# Reading an antibody interface, substitution by substitution

Our target is a Post-SET domain-containing protein from Actinomycetota, possibly just one domain of it, and our binder is an antibody Fv.

Target sequence: MNREERIGMNEAVFRDVNERIQDVASAFDLTKEPLDLICECGDASCVERISLTRDEYERVRAESHLFAVASGHVAPDVEEVVETRSGYDVVRKFKGAPAEIAQKTDPRSGS

Starting design: VH: QVQLQQSGPELEKPGASVKISCKASGYTFLISFMNWVKQSHGKSLEWIGLIYPYDGTTSYNQKFRGKATLTVDKSSSTAYMDLLSLTSEDSAVYFCARNQGSLDYFDYWGSGTPVTVSS VL: DIELTQSPAIMSASPGEKVTMTCSASSSVNYVHWYQQKSGTSPKRWIYDTSNLASGVPGRFSGSGSGNSYSLTISSVEAEDDATYYCQQSSSSLFTFGSGTKVEIK

Every structure and binding outcome here comes from computation rather than experiment. Binder residues carry HC (heavy chain) or LC (light chain), and all others belong to the target. Numbering is sequential along each chain.

The starting design sits mainly on the target's N-terminal helix. HC Phe33, HC Leu50, HC Ser59 and LC Ser93 surround Met1, while HC Ile31 and HC Tyr52 hydrogen-bond to Asn10. CDR-H3 makes backbone hydrogen bonds to Arg3 and Arg6, and HC Asp104 forms a salt bridge with Arg6. Each step is compared with the best design so far, the template.

## 1. HC Q100E, S102Y and L103E

In CDR-H3, HC Gln100 grazes Arg6 and the Asp43–Ser45 loop. HC Ser102 touches Ile7 and hydrogen-bonds through its backbone to Arg3, as HC Leu103 does to Arg6. Suppose someone makes all three substitutions. Is that an upgrade for binding?

Result: Yes, a predicted upgrade, and this becomes the template.

HC Tyr102 keeps the serine's contacts, reaches Cys41, Gly42, Asp43 and Ala75, and hydrogen-bonds to the Cys41 backbone. The glutamates add no contacts. The ring plausibly helps by bridging helix and loops, though this step cannot apportion credit.

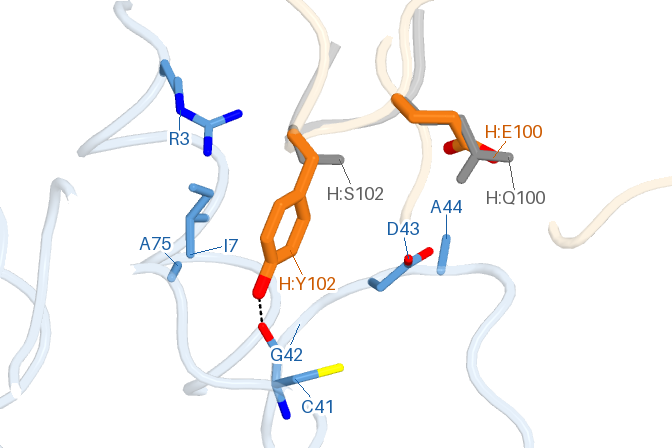
HC S102Y and Q100E near Ile7, Cys41 and Asp43, with old side chains gray, new ones orange and target residues blue. The close-ups each come from a single predicted structure, whose polar contacts are dashed; the text counts only contacts that most of the models share.

## 2. HC F33G and Y102G

HC Phe33 in CDR-H1 rests against Met1 and Arg6, and HC Tyr102 spans helix and loops. Does replacing both with glycine sacrifice binding strength?

Result: Yes, a great deal of predicted strength is sacrificed.

No reliable pose emerges. Lost packing and a looser backbone could both contribute.

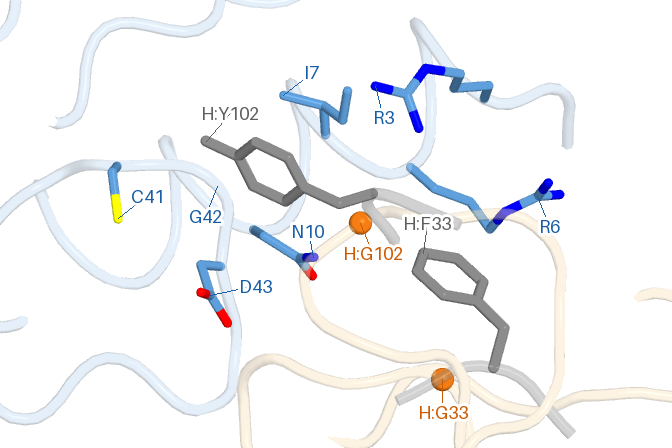
HC Y102G and F33G with target Arg3, Arg6, Ile7 and Cys41.

## 3. HC E103W

HC Glu103 meets Arg6 only through its backbone. A short answer, please: what is the expected effect of tryptophan here?

Result: It is expected to diminish binding.

That backbone bond survives and some contacts appear elsewhere, but HC Tyr102 loses Cys41 and HC Ile31 loses its bond to Asn10. The bulky indole may shift neighbouring loops.

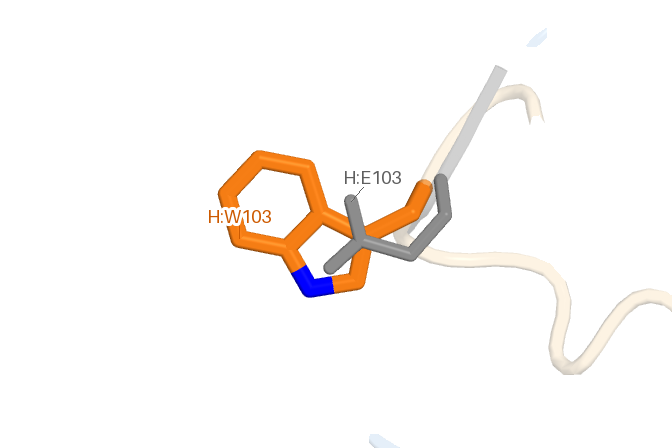
HC E103W, with no target residue close enough to draw.

## 4. HC L50P

HC Leu50 in CDR-H2 lies against Met1. How does proline change affinity for the target?

Result: It probably leaves predicted affinity unchanged, and the template stays.

Proline still touches Met1, as HC Ser59 now does through packing, and HC Phe33 reaches Met9. A smaller nonpolar residue apparently suffices.

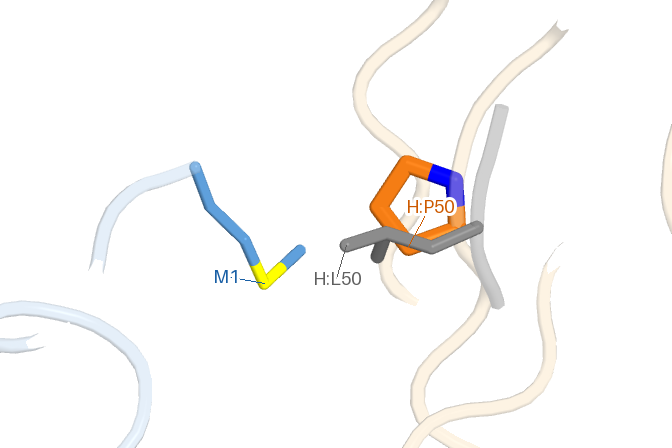
HC L50P with target Met1.

## 5. LC F95T

LC Phe95 in CDR-L3 only brushes Arg6. Would threonine count as an affinity-maturing change?

Result: No, predicted affinity stays about flat, and the substitution is not kept.

Threonine makes no lasting target contact, suggesting that the ring's glancing touch contributes little.

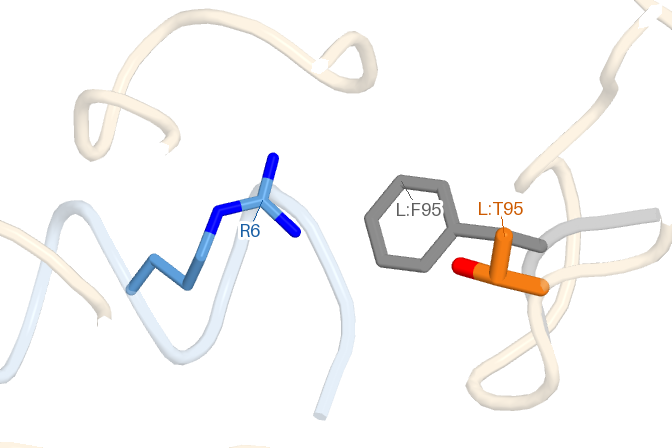
LC F95T with target Arg6.

## 6. HC Y102W

HC Tyr102 lies against Ile7, Cys41–Asp43 and Ala75. Suppose someone swaps in tryptophan. Is that an upgrade?

Result: No, the prediction is more of a wash, so the template keeps tyrosine.

Tryptophan covers the same residues and adds a hydrogen bond to the Gly42 backbone. Meanwhile HC Glu100 comes close to the similarly charged Asp43, which may offset any gain.

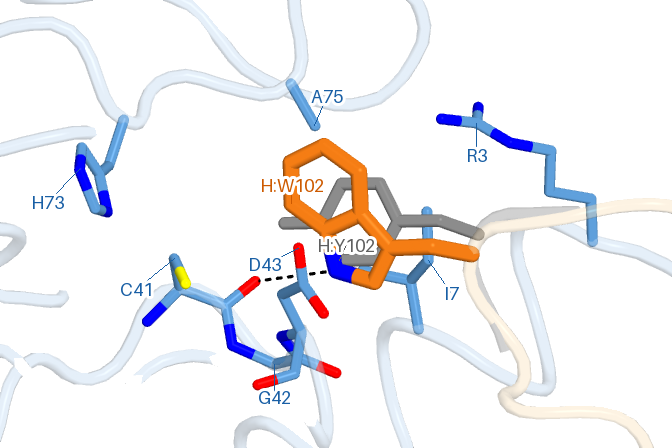
HC Y102W with target Ile7, Cys41, Gly42, Asp43 and Ala75.

## 7. HC F33E

HC Phe33 presses its ring against Met1 and Arg6. Does glutamate here sacrifice binding strength?

Result: Yes, predicted strength falls sharply.

Glutamate gains a salt bridge with Arg6 and a hydrogen bond to the Met1 backbone. Yet despite other new contacts, packing is lost between HC Leu50 and Met1, HC Tyr52 and Asn10, and HC Thr57 and Met9. The salt bridge probably cannot repay the cost of putting a charge into this methionine-lined patch.

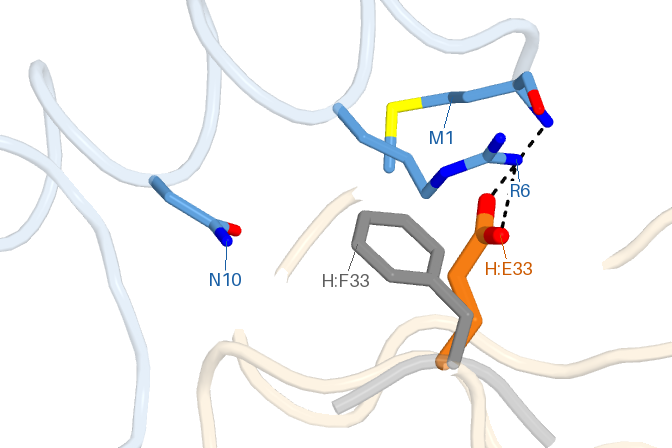
HC F33E with target Met1, Arg6 and Asn10.

## 8. HC S59W and LC F95W

HC Ser59 in CDR-H2 hydrogen-bonds to the Met1 backbone, and LC Phe95 skims Arg6. Briefly, what should we expect from tryptophan at both?

Result: The pair is expected to diminish binding.

HC Trp59 contacts Met1 and Met9, and LC Trp95 leans on Arg6. However, the serine's hydrogen bond disappears and LC Ser93 loses Met1. The added bulk may disturb the fit around the target's N-terminus.

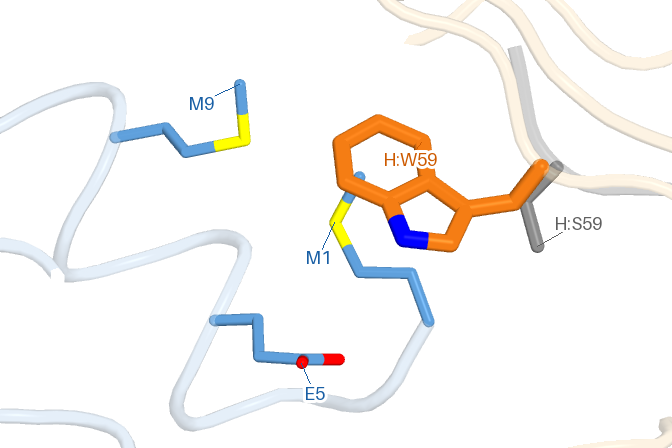
HC S59W with target Met1, Glu5 and Met9.

## 9. HC E100D

HC Glu100 has only slight contact with Arg6 and Ala44. How does shortening it to aspartate change affinity?

Result: It lowers predicted affinity by a wide margin.

Aspartate gains a backbone bond to Asn10 but sits near Asp43. HC Gly101 loses its bond to Arg6, and HC Tyr102 loses Cys41. The shorter side chain may have less freedom to ease charge repulsion, displacing CDR-H3.

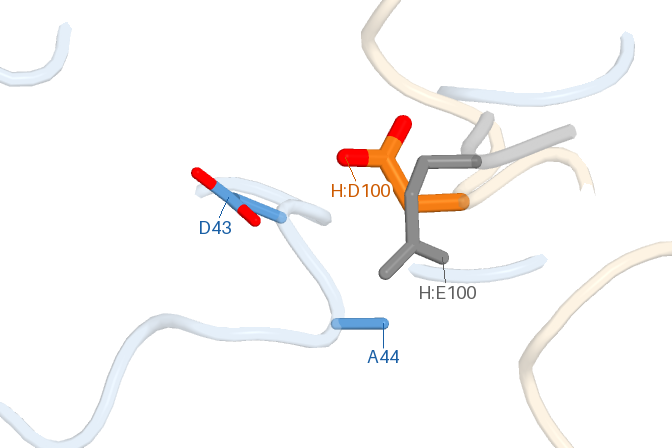
HC E100D with target Asp43 and Ala44.

## 10. HC Y52P and D55E

In CDR-H2, HC Tyr52 covers Met9, Asn10 and Val13, hydrogen-bonding to the first two, while HC Asp55 grazes Met9. Would proline and glutamate mature affinity?

Result: No, they severely erode predicted affinity.

HC Pro52 touches only Met1, and HC Glu55 meets Met9 as HC Thr57 leaves it. Losing the tyrosine's hold on the helix is a likely cause, although neither substitution is tested alone.

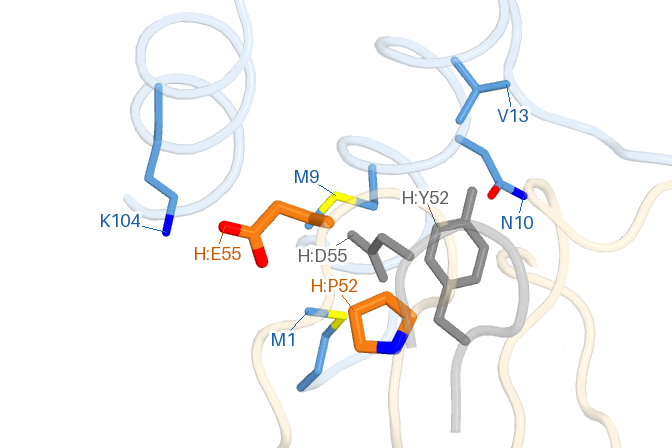
HC Y52P and D55E with target Met1, Met9, Asn10 and Val13.

## 11. HC F33L, Y52V and Y102V

HC Phe33 contacts Met1 and Arg6, HC Tyr52 holds the helix around Asn10, and HC Tyr102 reaches the Cys41 loop. Suppose all three become aliphatic. Is that an upgrade?

Result: No, a large predicted downgrade.

The binder cannot be placed with confidence. Hydrophobicity alone seems a poor replacement for the rings' reach and hydrogen bonds.

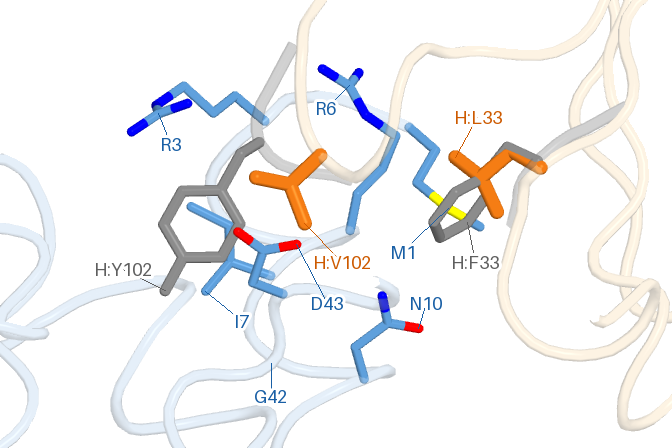
HC Y102V and F33L overlaid on the template's pose, with target Met1, Arg6, Ile7 and Gly42.

## 12. HC G101A

HC Gly101 in CDR-H3 makes a backbone hydrogen bond to Arg6. Does adding a methyl group sacrifice binding strength?

Result: No, predicted strength improves, and this becomes the template.

Alanine keeps the bond and nestles against Arg6 and Ile7. It probably fills a small gap beside the helix and may also steady the loop.

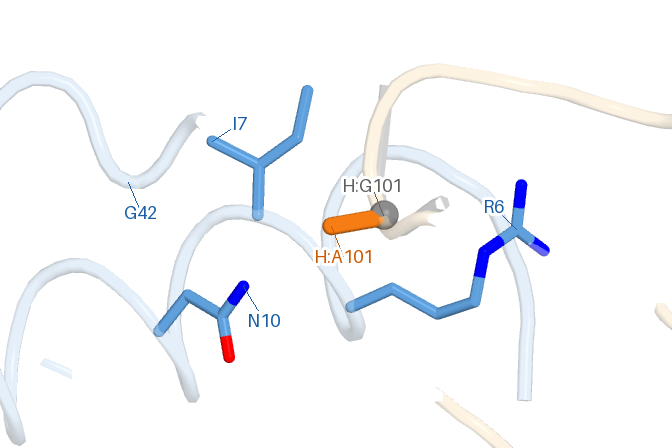
HC G101A with target Arg6, Ile7, Asn10 and Gly42.

## 13. HC Y102S

HC Tyr102 still touches Ile7, Cys41–Asp43 and Ala75. What is the expected effect of returning to serine?

Result: It is expected to diminish binding.

Serine retains Ile7 and the backbone bond to Arg3 but gives up the target's loops. This isolated reversal supports the idea that the ring's reach matters.

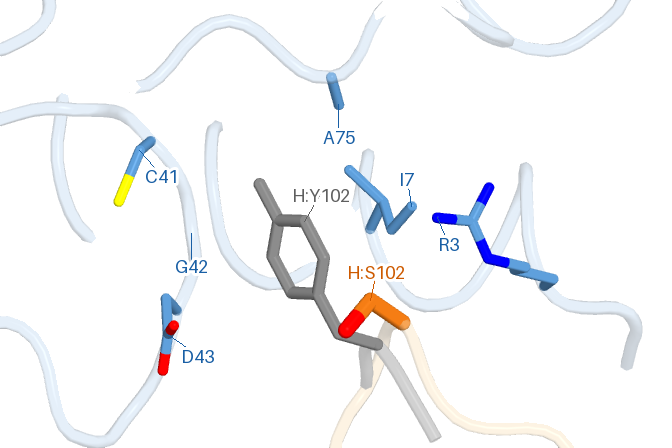
HC Y102S with target Arg3, Ile7, Cys41 and Ala75.

## 14. HC S32Y and Y102W

HC Ser32 in CDR-H1 scarcely reaches Ala44, while HC Tyr102 bridges Ile7 and the Cys41 loop. How does enlarging both change affinity?

Result: It probably raises affinity, by this prediction, and both enter the template.

HC Tyr32 settles against Ala44, and HC Trp102 keeps the earlier contacts except Gly42. HC Glu100 nears Asp43, and HC Ile31 loses Val13. Since HC Y102W alone is neutral in step 6, the Ala44 contact may explain the gain, but that comparison uses an earlier template.

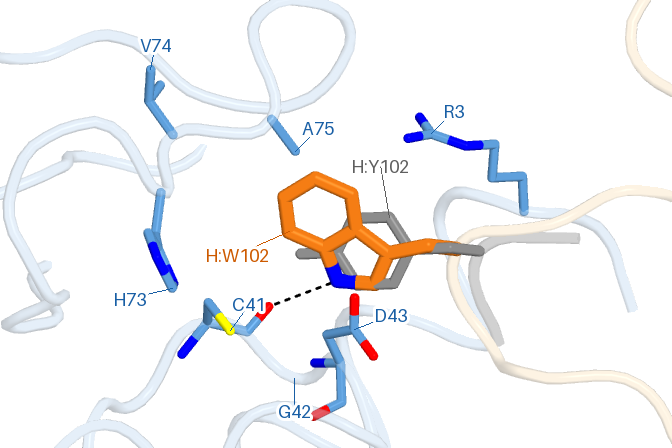
HC Y102W with target Arg3, Cys41, Asp43 and Ala75.

## 15. HC D104H

HC Asp104 in CDR-H3 forms a salt bridge with Arg6. Would histidine be an affinity-maturing change?

Result: No, it greatly erodes predicted affinity.

No dependable pose remains. Histidine is larger and mostly neutral, so it presumably cannot replace the carboxylate as the arginine's partner.

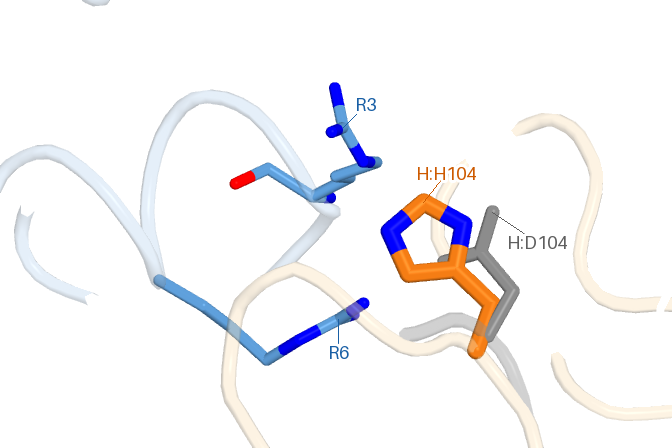
HC D104H overlaid on the template's pose, with target Arg3 and Arg6.

## 16. HC Y32G, L50V and S59Y

HC Tyr32 rests on Ala44. HC Leu50 and HC Ser59 touch Met1, the serine also bonding to its backbone. Suppose someone replaces all three. Is that an upgrade?

Result: No, a steep predicted downgrade.

HC Val50 and HC Tyr59 still touch Met1, but the hydrogen bond is gone. HC Gly32 has no stable contact, and HC Glu100 loses its packing with Asp43 and its bond to Ala44. Both ends of the interface may suffer.

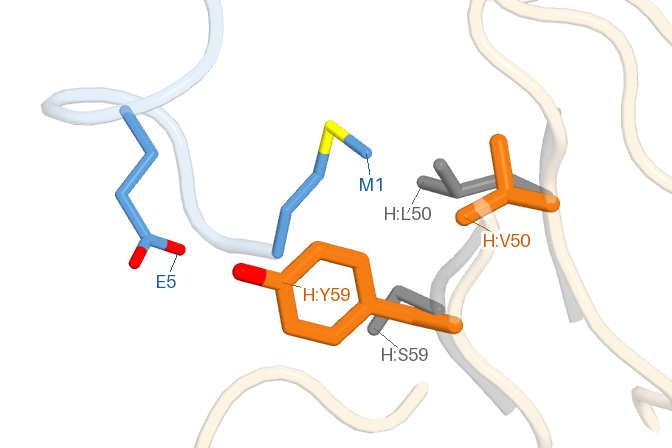
HC S59Y and L50V with target Met1 and Glu5.

## 17. HC F33I and D104I

HC Phe33 contacts Met1, Arg6 and Met9, and HC Asp104 pairs with Arg6. Does isoleucine at both sacrifice binding strength?

Result: Yes, the predicted sacrifice is large.

There is no trustworthy pose to inspect. Arg6 presumably loses both its aromatic neighbour and its countercharge, consistent with steps 7 and 15.

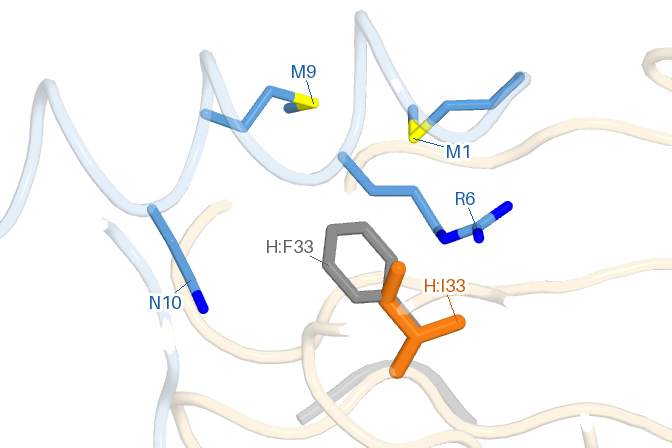
HC F33I overlaid on the template's pose, with target Met1, Arg6, Met9 and Asn10.

## 18. HC E100V and A101V

HC Glu100 touches Asp43 and Ala44, bonding to the latter's backbone. HC Ala101 fits against Arg6, Ile7 and Asn10. A short answer, if you would: what should two valines do?

Result: They are expected to diminish binding greatly.

No convincing pose is found. Branched side chains may crowd the helix, and valine lacks glutamate's polar reach, but the two effects cannot be separated.

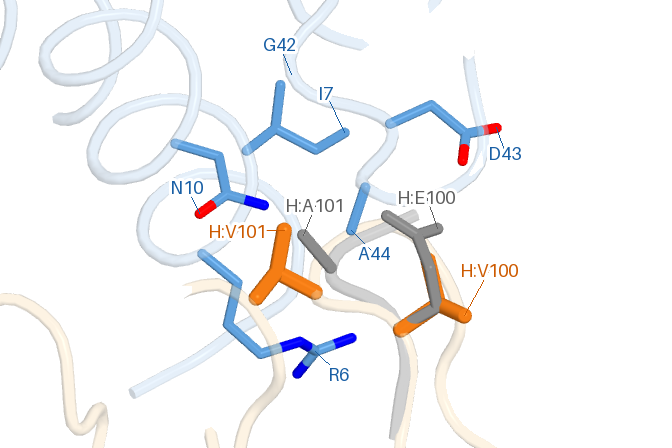
HC A101V and E100V overlaid on the template's pose, with target Arg6, Ile7, Asp43 and Ala44.

## What does this target want from a binder?

The best design comes from step 14 and is predicted to bind far better than the start. It carries HC S32Y, Q100E, G101A, S102W and L103E.

Final design: VH: QVQLQQSGPELEKPGASVKISCKASGYTFLIYFMNWVKQSHGKSLEWIGLIYPYDGTTSYNQKFRGKATLTVDKSSSTAYMDLLSLTSEDSAVYFCARNEAWEDYFDYWGSGTPVTVSS VL: DIELTQSPAIMSASPGEKVTMTCSASSSVNYVHWYQQKSGTSPKRWIYDTSNLASGVPGRFSGSGSGNSYSLTISSVEAEDDATYYCQQSSSSLFTFGSGTKVEIK

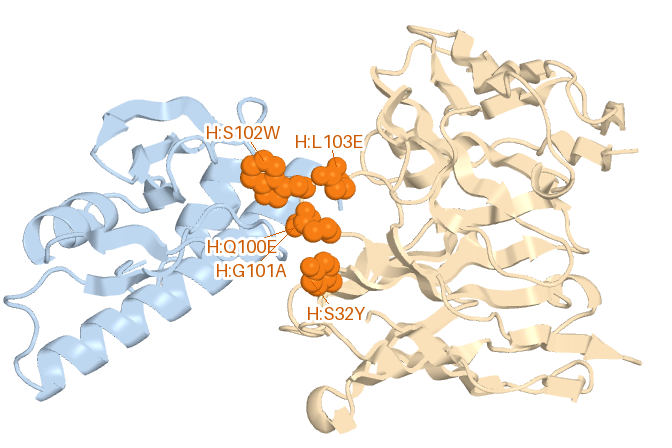
The whole final complex, with the target pale blue, the binder pale orange and side chains that differ from the start as orange spheres.

Along the helix, the predictions favor an acid at HC 104 to pair with Arg6, phenylalanine at HC 33 among Met1, Arg6 and Met9, and alanine at HC 101 against Ile7. They also favor keeping HC Tyr52 beside Asn10 and the small, hydrogen-bonding HC Ser59 at Met1, though both are tested only in combinations.

Toward the target's loops, they favor a large aromatic at HC 102, either tyrosine or tryptophan, and probably tyrosine at HC 32 over Ala44. At HC 100, glutamate is tolerated beside Asp43 while aspartate fares much worse. HC 50 and LC 95 each accept a smaller residue with little predicted effect.

The predictions argue against stripping the aromatic rings, placing an acid at HC 33, removing the Arg6 salt bridge, or adding tryptophan at HC 103. Paired tryptophans at HC 59 and LC 95, and paired valines at HC 100 and 101, also fare poorly. New contacts seem to help most when the existing hydrogen bonds and packing largely survive.